Researcher: This site mixes exposed hydrophobic side chains with acids and bases on a helical surface, so an antibody has to cover greasy patches while accommodating the charges beside them. The target is arginine–tRNA ligase from an Actinomycetes bacterium, possibly just one domain.

Target sequence: MRNVTPIIEHTAERELAMRVLQFDSAFWDTLDKYSPHRLCTYLYDLASSFSSFYEQCSVLKADSQDQRNSRLMLCDLTARVMQAGLGVLGIEAPEQM

Starting antibody Fv: VH: EVQLVESGGGLVQPGGSLRLSCATSGFTFSDYEMSWVRQPPGKALEWLGFIDMLRYGGTTEYSASVKGRFSISRDNSQSILYLQMNTLRAEDSATYYCARGNLLHYDLDYWGQGTSVTVSS VL: DIVMTQSPSSLAVSAGEKVTMSCKSSQSLLSLLGGYDKLAWYQQKPGQSPKLLIYWASNRYSGVPDRFTGSGSGTDFTLTINGVQAEDLAVYYCKQNIRLRTFGGGTKLELK

Predicted structure:
């Protein structure tokens, strides 16, 4: 991951950032509990948080380069997590999220 | 303010059963993973198991030391966590804590005061 | 099963000294995404419940003084107290939460 400092100013940014960081737990809980619904629920919540972030926190309207870079990092991490999670479930990720 | 208060400890004979309660307040209980942890007198902390938040199905997992004998449940409407302990042994004598998993990192950010369980003849 | 090994089991220092203690895991605690380790440190003062000090190996929990520093990665972790104070008398536990949860055996800090 590039050396980007997170800038979390909006509630939608905080929600998305928290969801991204929770992927480990969703993955291991799914395996340890034999519960694919756990991972499915997580991925649904991640996508919902991303949609809210996308609507409310435009990368192009960021107030600074540092904020733009932070929002781009959240986009990249979300895409990576979504791809990995869907891969575990045997579902290919859409080319665009 | 976040509060966790355990109760239900006491003296019990080997082979007996005991149910511990953890009354919680100051947070939305159903949104949190909850754990039970014990500590025998003068010994290290031992994690016993957790129960997941309501949204994730309230499922449980346990340490090998208590799996099959202990059962964790939660009453989300009353904000109470439970530990049912069956087939108790002398080595189960300990202080029992309930603890809350943080929403971000799931490490145990708030703990109760503990309740004492003694298993002896 | 992930085994957590702490050393030393106890140590004694004078107030103001720098203290380090070790926690080793039998398996890597590095997250799947990388960049952070799922290792926490807890402090338990005599007669009290444990308190969270450090999460993700190096992040101080809210209200934890600067003198507490967590470091390390993978399988080897260190808790450092820069300038021990009287209120730091406690047993310190590490805990992993990458696969279930496991505490270490603890390191007891005593003042001379």
């Amino acid at each position: 991951m590039r050396n980007v400092t997170p800038i979390i100013e909006h509630t939608a940014e905080r929600e998305l950032a928290m969801r991204v960081l929770q992927f480990d737990s969703a993955f291991w809980d799914t395996l340890d509990k034999y519960s694919p619904h756990r991972l499915c629920t997580y991925l649904y919540d991640l996508a919902s948080s991303f949609s809210s972030f996308y609507e409310q926190c435009s990368v192009l309207k960021a107030d600074s380069q540092d904020q733009r870079n932070s929002r781009l990092m959240l986009c990249d991490l979300t895409a990576r997590v979504m791809q990995a999670g869907l891969g575990v479930l045997g579902i290919e990720a859409p080319e665009q999220m | 303010e976040v509060q966790l208060v355990e109760s239900g400890g006491g003296l019990v004979q080997p082979g007996g059963s005991l149910r511990l309660s953890c009354a919680t307040s100051g947070f939305t209980f159903s949104d949190y993973e909850m754990s039970w942890v014990r500590q025998p007198p003068g010994k290290a902390l031992e994690w016993l198991g957790f129960i997941d938040m309501l949204r994730y199905g309230g499922t449980t997992e346990y340490s090998a030391s208590v799996k099959g004998r202990f059962s964790i449940s939660r009453d989300n409407s009353q904000s109470i966590l439970y530990l049912q302990m069956n087939t108790l042994r002398a080595e189960d004598s300990a202080t029992y804590y309930c603890a809350r998993g943080n929403l971000l990192h799931y490490d145990l950010d708030y703990w109760g005061q503990g309740t004492s369980v003694t298993v002896s003849s | 099963d992930i085994v957590m090994t702490q050393s030393p089991s106890s140590l004694a220092v004078s107030a103001g000294e720098k203290v380090t203690m070790s926690c080793k895991s039998s398996q890597s605690l590095l997250s799947l995404l990388g960049g952070y380790d799922k290792l926490a440190w807890y402090q338990q003062k005599p007669g009290q419940s444990p308190k969270l000090l450090i999460y993700w190996a190096s992040n101080r929990y809210s209200g934890v003084p600067d003198r507490f520093t967590g470091s390390g990665s993978g399988t080897d972790f260190t808790l450092t107290i820069n300038g021990v104070q009287a209120e730091d008398l406690a047993v310190y536990y590490c805990k992993q939460n990458i696969r279930l949860r496991t505490f270490g055996g603890g390191t007891k800090l005593e003042l001379k």

Modeller: All structures and binding effects here are computed predictions, not measurements. H: and L: mark the antibody's heavy and light chains, each numbered sequentially; residues without a prefix belong to the target. Each mutant is compared with the parent sequence, the best design up to that point.

Researcher: L:Gly35, in CDR-L1, has no steady target contact. Is L:G35L a predicted gain, loss or neutral for binding?

Modeller: A gain, and it enters the parent sequence. The leucine grazes Leu21 and Leu77, while L:Ser31 comes to rest against Asp24. It probably extends the cover over a hydrophobic patch.

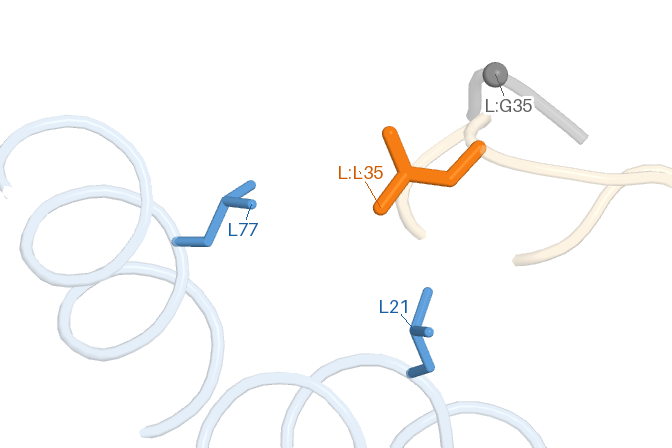
L:G35L near Leu21 and Leu77, with the old side chain gray, the new one orange and target residues blue. The close-ups each come from a single predicted structure, whose polar contacts are dashed; the text goes by what most predictions agree on, which may be fewer bonds.

Researcher: L:Leu32 lies against Phe23, Asp24, Phe27 and Trp28, with a backbone hydrogen bond to Asp24. Tell me what L:L32I does to predicted affinity.

Modeller: Leaves it about unchanged, so leucine stays. Isoleucine keeps those contacts except Trp28, and H:Leu104 loses Leu21. A similarly sized aliphatic group seems to serve equally well.

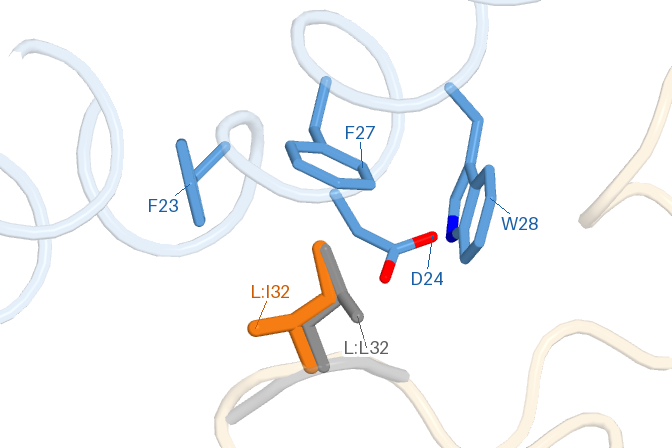
L:L32I beside Phe23, Asp24, Phe27 and Trp28.

Researcher: In CDR-H2, H:Asp52 forms salt bridges with Lys33 and Arg38, though close to Asp29, and H:Tyr56 rests on Arg38 and Thr41. Up, down or flat: modelled binding after H:D52F with H:Y56S?

Modeller: Sharply down, with no reliable placement of the antibody. Removing both a charge partner and an aromatic cover plausibly undoes this region, but their shares cannot be separated.

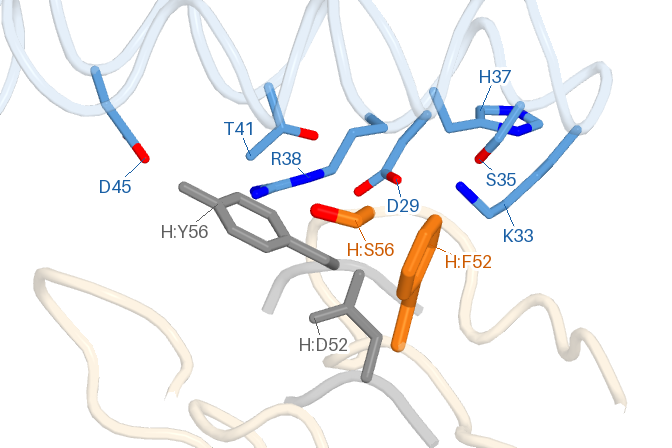
H:D52F and H:Y56S, with Asp29, Lys33, Arg38 and Thr41.

Researcher: L:Trp56 in CDR-L2 contacts Leu21. In CDR-L3, L:Arg99 lies on Trp28 and pairs with Asp32, which L:Leu100 grazes. Predicted verdict on L:W56F, L:R99K and L:L100T together?

Modeller: Detrimental. Phenylalanine only skims Leu21, lysine keeps the salt bridge but loses Trp28, and threonine has no steady contact. H:Phe50 and H:Asp52 also let go of Lys33. The smaller side chains may collectively cover too little.

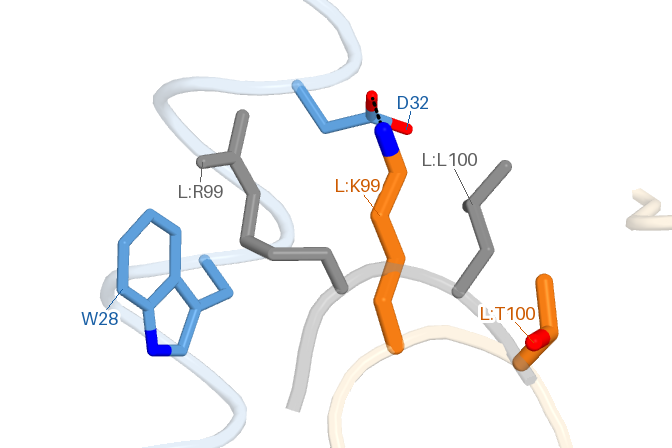
L:R99K and L:L100T near Trp28 and Asp32.

Researcher: H:Leu103, in CDR-H3, hydrogen-bonds to Gln22 through its backbone. Is the H:L103K mutant expected to keep, gain or lose binding?

Modeller: Likely to keep it, and the parent sequence stands. The bond persists while a few contacts elsewhere come and go. A backbone interaction presumably leaves latitude in the side chain.

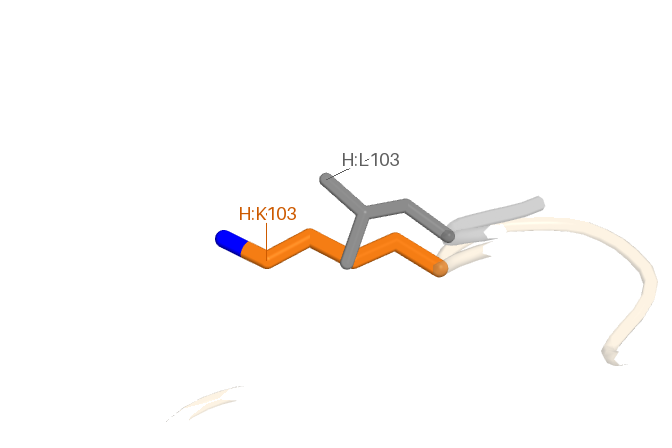
H:L103K, with no target residue close enough to be drawn.

Researcher: H:Tyr106 covers Gln22 and Ser25. L:Lys38 forms a salt bridge with Asp24 and a hydrogen bond with Ser25. Is H:Y106A with L:K38L expected to enhance or reduce affinity?

Modeller: Expected to reduce it. Alanine makes no steady contact, and leucine touches Asp24 without pairing with its charge. Either loss could be responsible, and new CDR-L3 contacts with Trp28 and Asp32 do not compensate.

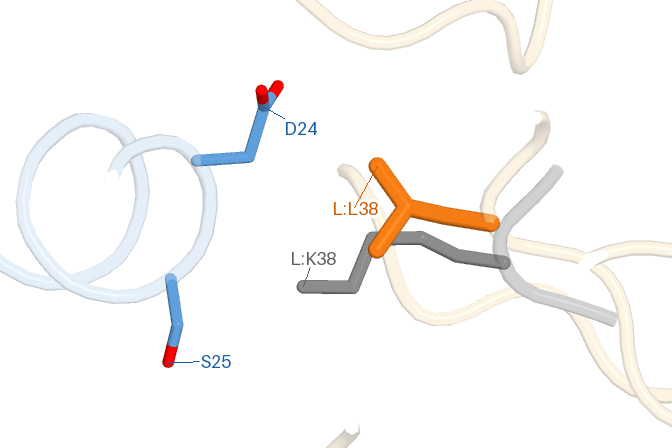
L:K38L beside Asp24 and Ser25.

Researcher: Take H:L103D with L:K38R, at the backbone link to Gln22 and the lysine that meets Asp24 and Ser25. Gain, loss or neutral in the prediction?

Modeller: A gain, and both edits join the parent sequence. Aspartate retains the backbone bond, and H:Leu104 adds its own to Gln22 while losing Leu21. Arginine pairs with Asp24 and lies against Ser25. Its broad, charged tip may suit that surface, but neither edit can be credited alone.

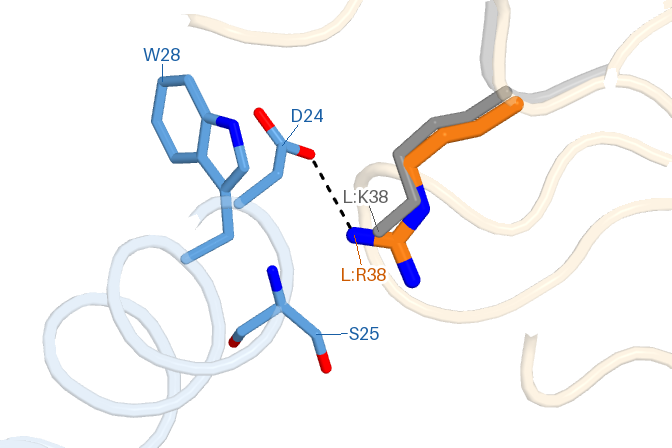
L:K38R with Asp24, Ser25 and Trp28.

Researcher: L:Leu32 now contacts Phe23, Asp24 and Phe27. What does L:L32I do to computed affinity in this background?

Modeller: Leaves it essentially unchanged, and it is not adopted. Isoleucine reproduces the packing and the backbone bond to Asp24, suggesting that the branch position matters little.

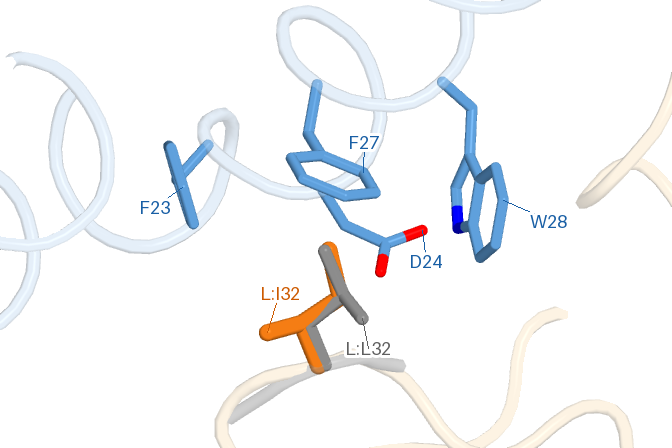
L:L32I among Phe23, Asp24, Phe27 and Trp28.

Researcher: Combine L:L32I, on that same patch, with H:G58E in CDR-H2 and H:L108M in CDR-H3, where neither old residue steadily touches the target. Is predicted binding up, down or flat?

Modeller: Flat, so none is carried forward from this mutant. Isoleucine again matches leucine's contacts. The glutamate and methionine stay clear of the target, which probably explains their lack of effect.

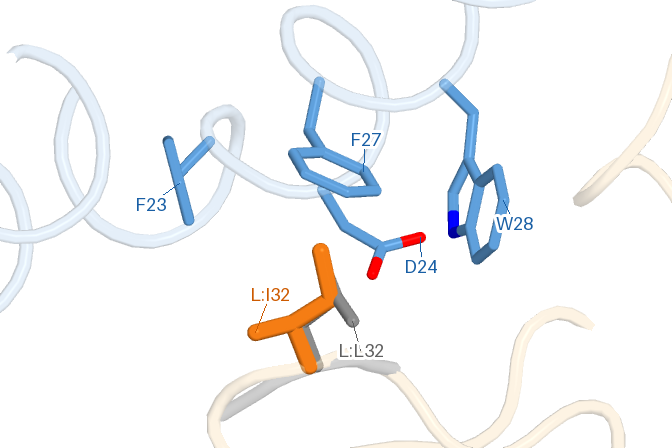
L:L32I against Phe23, Asp24, Phe27 and Trp28.

Researcher: L:Tyr36, in CDR-L1, sits on Leu21 and hydrogen-bonds to its backbone. What is the computed verdict on L:Y36W?

Modeller: Strongly detrimental. Tryptophan still touches Leu21, but also meets Asn3 and bonds to the backbone of Val4 instead. The antibody shifts, H:Phe50 and H:Asp52 lose Lys33, and H:Arg55 approaches the like-charged Arg19. Tyrosine's size and hydroxyl appear to help set the docking position.

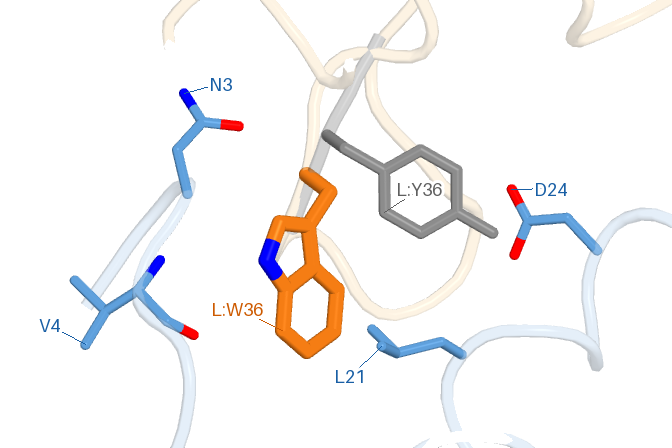
L:Y36W with Asn3, Val4, Leu21 and Asp24.

Researcher: Given that L:Arg99 contacts Trp28 and pairs with Asp32, should L:R99Y keep, gain or lose binding in the model?

Modeller: Likely to lose binding. Tyrosine touches Asp32 but offers no salt bridge and misses Trp28. Arginine probably fits because it combines positive charge with a flat group that can lie against an aromatic ring.

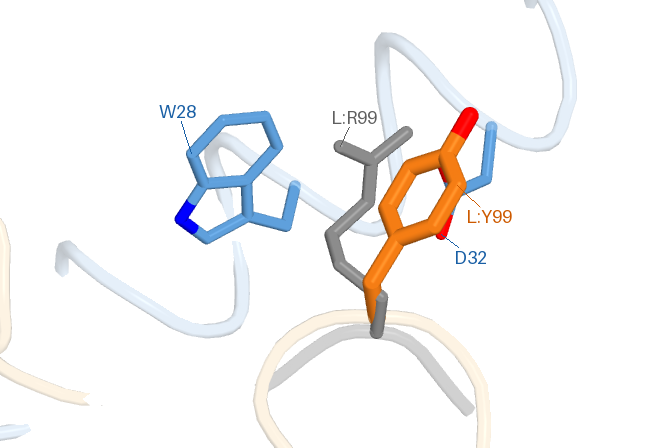
L:R99Y beside Trp28 and Asp32.

Researcher: H:Arg55 touches Thr41 and pairs with Asp45, L:Ser31 meets Asp24, and L:Leu35 skims Leu21 and Leu77. Are H:R55K, L:S31P and L:L35Y together expected to be enhancing or reducing?

Modeller: Greatly reducing, and no dependable binding arrangement emerges. Proline could distort CDR-L1, tyrosine could crowd it, and lysine has less reach than arginine. The cause remains unresolved.

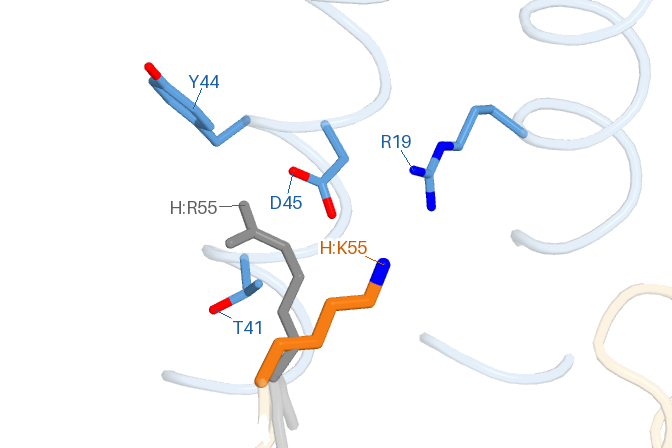
H:R55K laid onto the parent sequence's pose, near Arg19, Thr41, Tyr44 and Asp45.

Researcher: Consider H:R55D, L:L32F and L:I98F. The arginine pairs with Asp45, the leucine covers Phe23, Asp24 and Phe27, and the isoleucine touches Trp28. How would you label the predicted change in binding?

Modeller: A loss. H:Asp55 makes a backbone hydrogen bond with His37, but the Asp45 bridge is gone. L:Phe98 keeps Trp28, while L:Phe32 contacts Phe23, Val81 and Ala84, and L:Arg38 loses Asp24 and Ser25. Both the charge reversal and a displaced CDR-L1 could contribute.

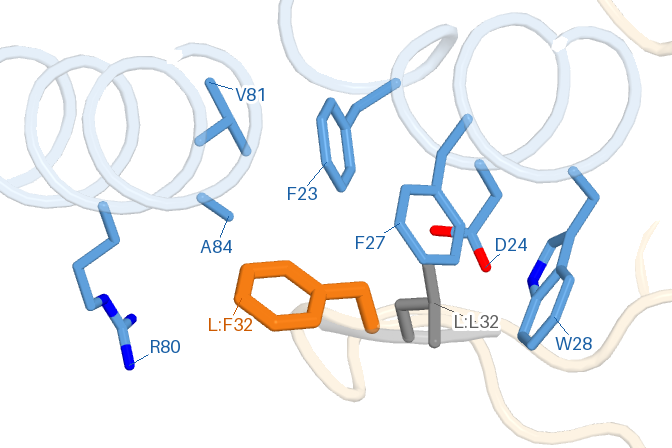
L:L32F with Phe23, Asp24, Phe27, Val81 and Ala84.

Researcher: L:Ser31 rests against Asp24. Tell me what L:S31Q alone does to modelled affinity.

Modeller: Lowers it greatly. Glutamine only brushes Leu21 and Asp24. L:Arg38 loses Ser25 and H:Phe50 loses Lys33, although L:Leu32 picks up Trp28. A small residue may be needed to seat the loop, but these contact changes do not fully explain so large a drop.

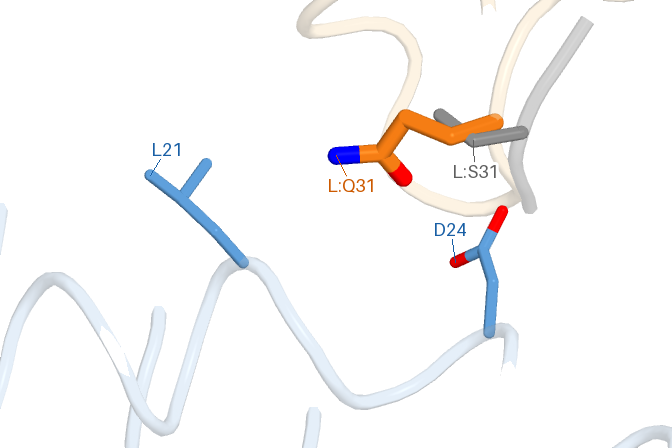
L:S31Q near Leu21 and Asp24.

Researcher: H:Phe50, in CDR-H2, lies against Lys33, while H:Gly58 and H:Leu108 have no steady contact. With H:F50R, H:G58E and H:L108M, does computed binding go up, down or stay flat?

Modeller: Up, and all three enter the parent sequence. Arginine forms a salt bridge with Asp29, despite the like charge of nearby Lys33. The other two remain off the target and made no apparent difference alongside the neutral L:L32I, so H:F50R is the likely cause. It may supply the partner that Asp29 lacked beside H:Asp52.

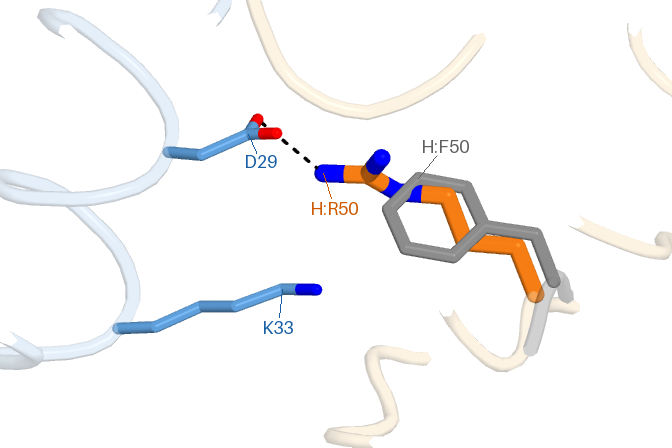
H:F50R with Asp29 and Lys33.

Researcher: L:Gly34, in CDR-L1, makes no steady contact. Your predicted verdict on L:G34D?

Modeller: Severely detrimental, with the complex no longer modelled convincingly. Lost contacts cannot explain it. Glycine may permit a turn that aspartate strains, or the new charge may repel Asp24.

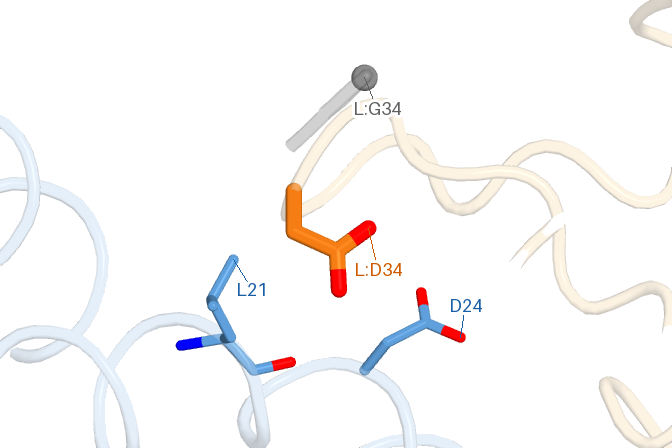
L:G34D laid onto the parent sequence's pose, near Leu21 and Asp24.

Researcher: H:Leu104 touches Met18 and bonds through its backbone to Gln22. L:Leu32 covers Asp24 and Phe27, and L:Leu35 now rests on Leu21. Is a mutant with H:L104F, L:L32A and L:L35N expected to keep, gain or lose binding?

Modeller: Likely to lose binding. Phenylalanine spreads over Met18, Leu21 and Gln22, but alanine retains only the backbone bond to Asp24, and asparagine just skims Leu21. Lost hydrophobic cover in CDR-L1 is a plausible reason; the phenylalanine's own effect is unknown.

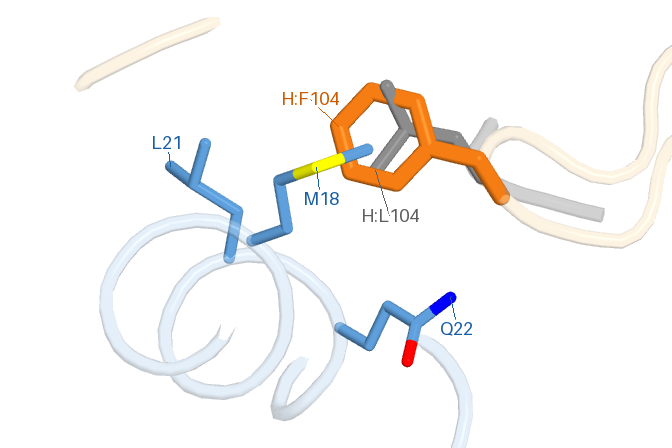
H:L104F against Met18, Leu21 and Gln22.

Researcher: Would H:L104P with L:I98T be expected to enhance or reduce affinity, given the leucine's contacts with Met18 and Gln22 and the isoleucine's with Trp28?

Modeller: Expected to reduce it greatly. Proline touches Met18 and Gln22, but the backbone bonds from both H:103 and H:104 disappear, with H:Asp103 bonding through its side chain instead. Threonine still meets Trp28. Proline's missing amide hydrogen and rigid ring may disrupt CDR-H3, though the more polar threonine could share the blame.

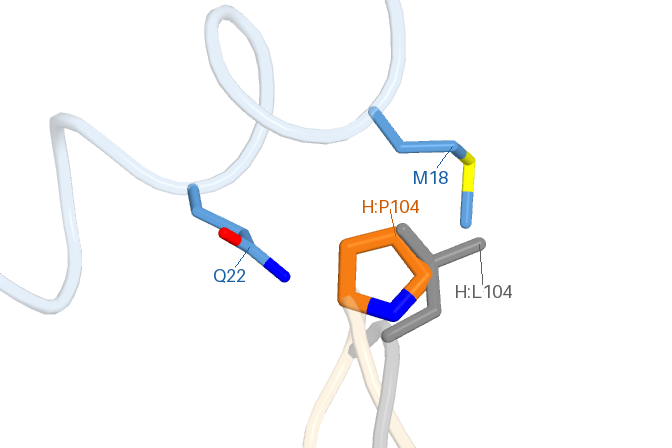
H:L104P beside Met18 and Gln22.

Researcher: Which design comes out best overall, and what does this target want?

Modeller: The one carrying H:F50R, H:G58E, H:L103D, H:L108M, L:G35L and L:K38R. Its predicted binding is far better than the starting design's, and its interface is modelled with confidence.

Final sequence: VH: EVQLVESGGGLVQPGGSLRLSCATSGFTFSDYEMSWVRQPPGKALEWLGRIDMLRYGETTEYSASVKGRFSISRDNSQSILYLQMNTLRAEDSATYYCARGNDLHYDMDYWGQGTSVTVSS VL: DIVMTQSPSSLAVSAGEKVTMSCKSSQSLLSLLGLYDRLAWYQQKPGQSPKLLIYWASNRYSGVPDRFTGSGSGTDFTLTINGVQAEDLAVYYCKQNIRLRTFGGGTKLELK

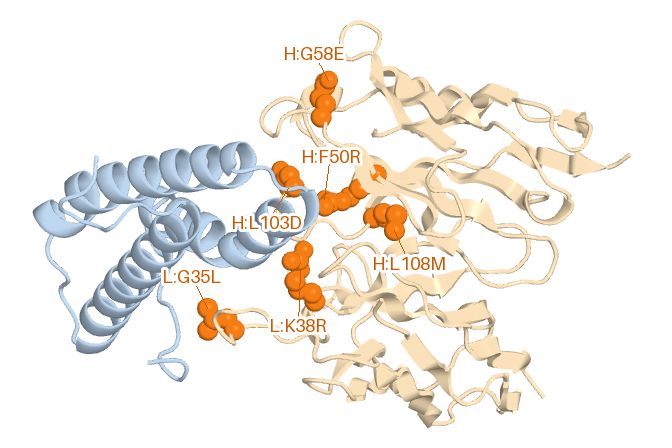
The whole final complex, with the target pale blue, the antibody pale orange and side chains that differ from the start as orange spheres.

Modeller: The predictions favor positive partners for the target's acids: L:Arg38 for Asp24, H:Arg50 for Asp29, L:Arg99 for Asp32 and H:Arg55 for Asp45, with H:Asp52 answering Lys33. They favor leucine or isoleucine at L:32 against Phe27, and L:Leu35, L:Tyr36 and L:Trp56 around Leu21. H:Tyr56 covers Arg38 and Thr41, L:Ile98 meets Trp28, and H:Tyr106 joins the backbone of H:103 and H:104 in holding Gln22. The side chain at H:103 appears flexible in choice.

They argue against enlarging L:Ser31 or L:Tyr36, putting aspartate at L:Gly34, or trading L:Arg99 for tyrosine. With less certainty, because those edits come in groups, they also discourage proline in the contact loops, removing charge partners and trimming the hydrophobic cover.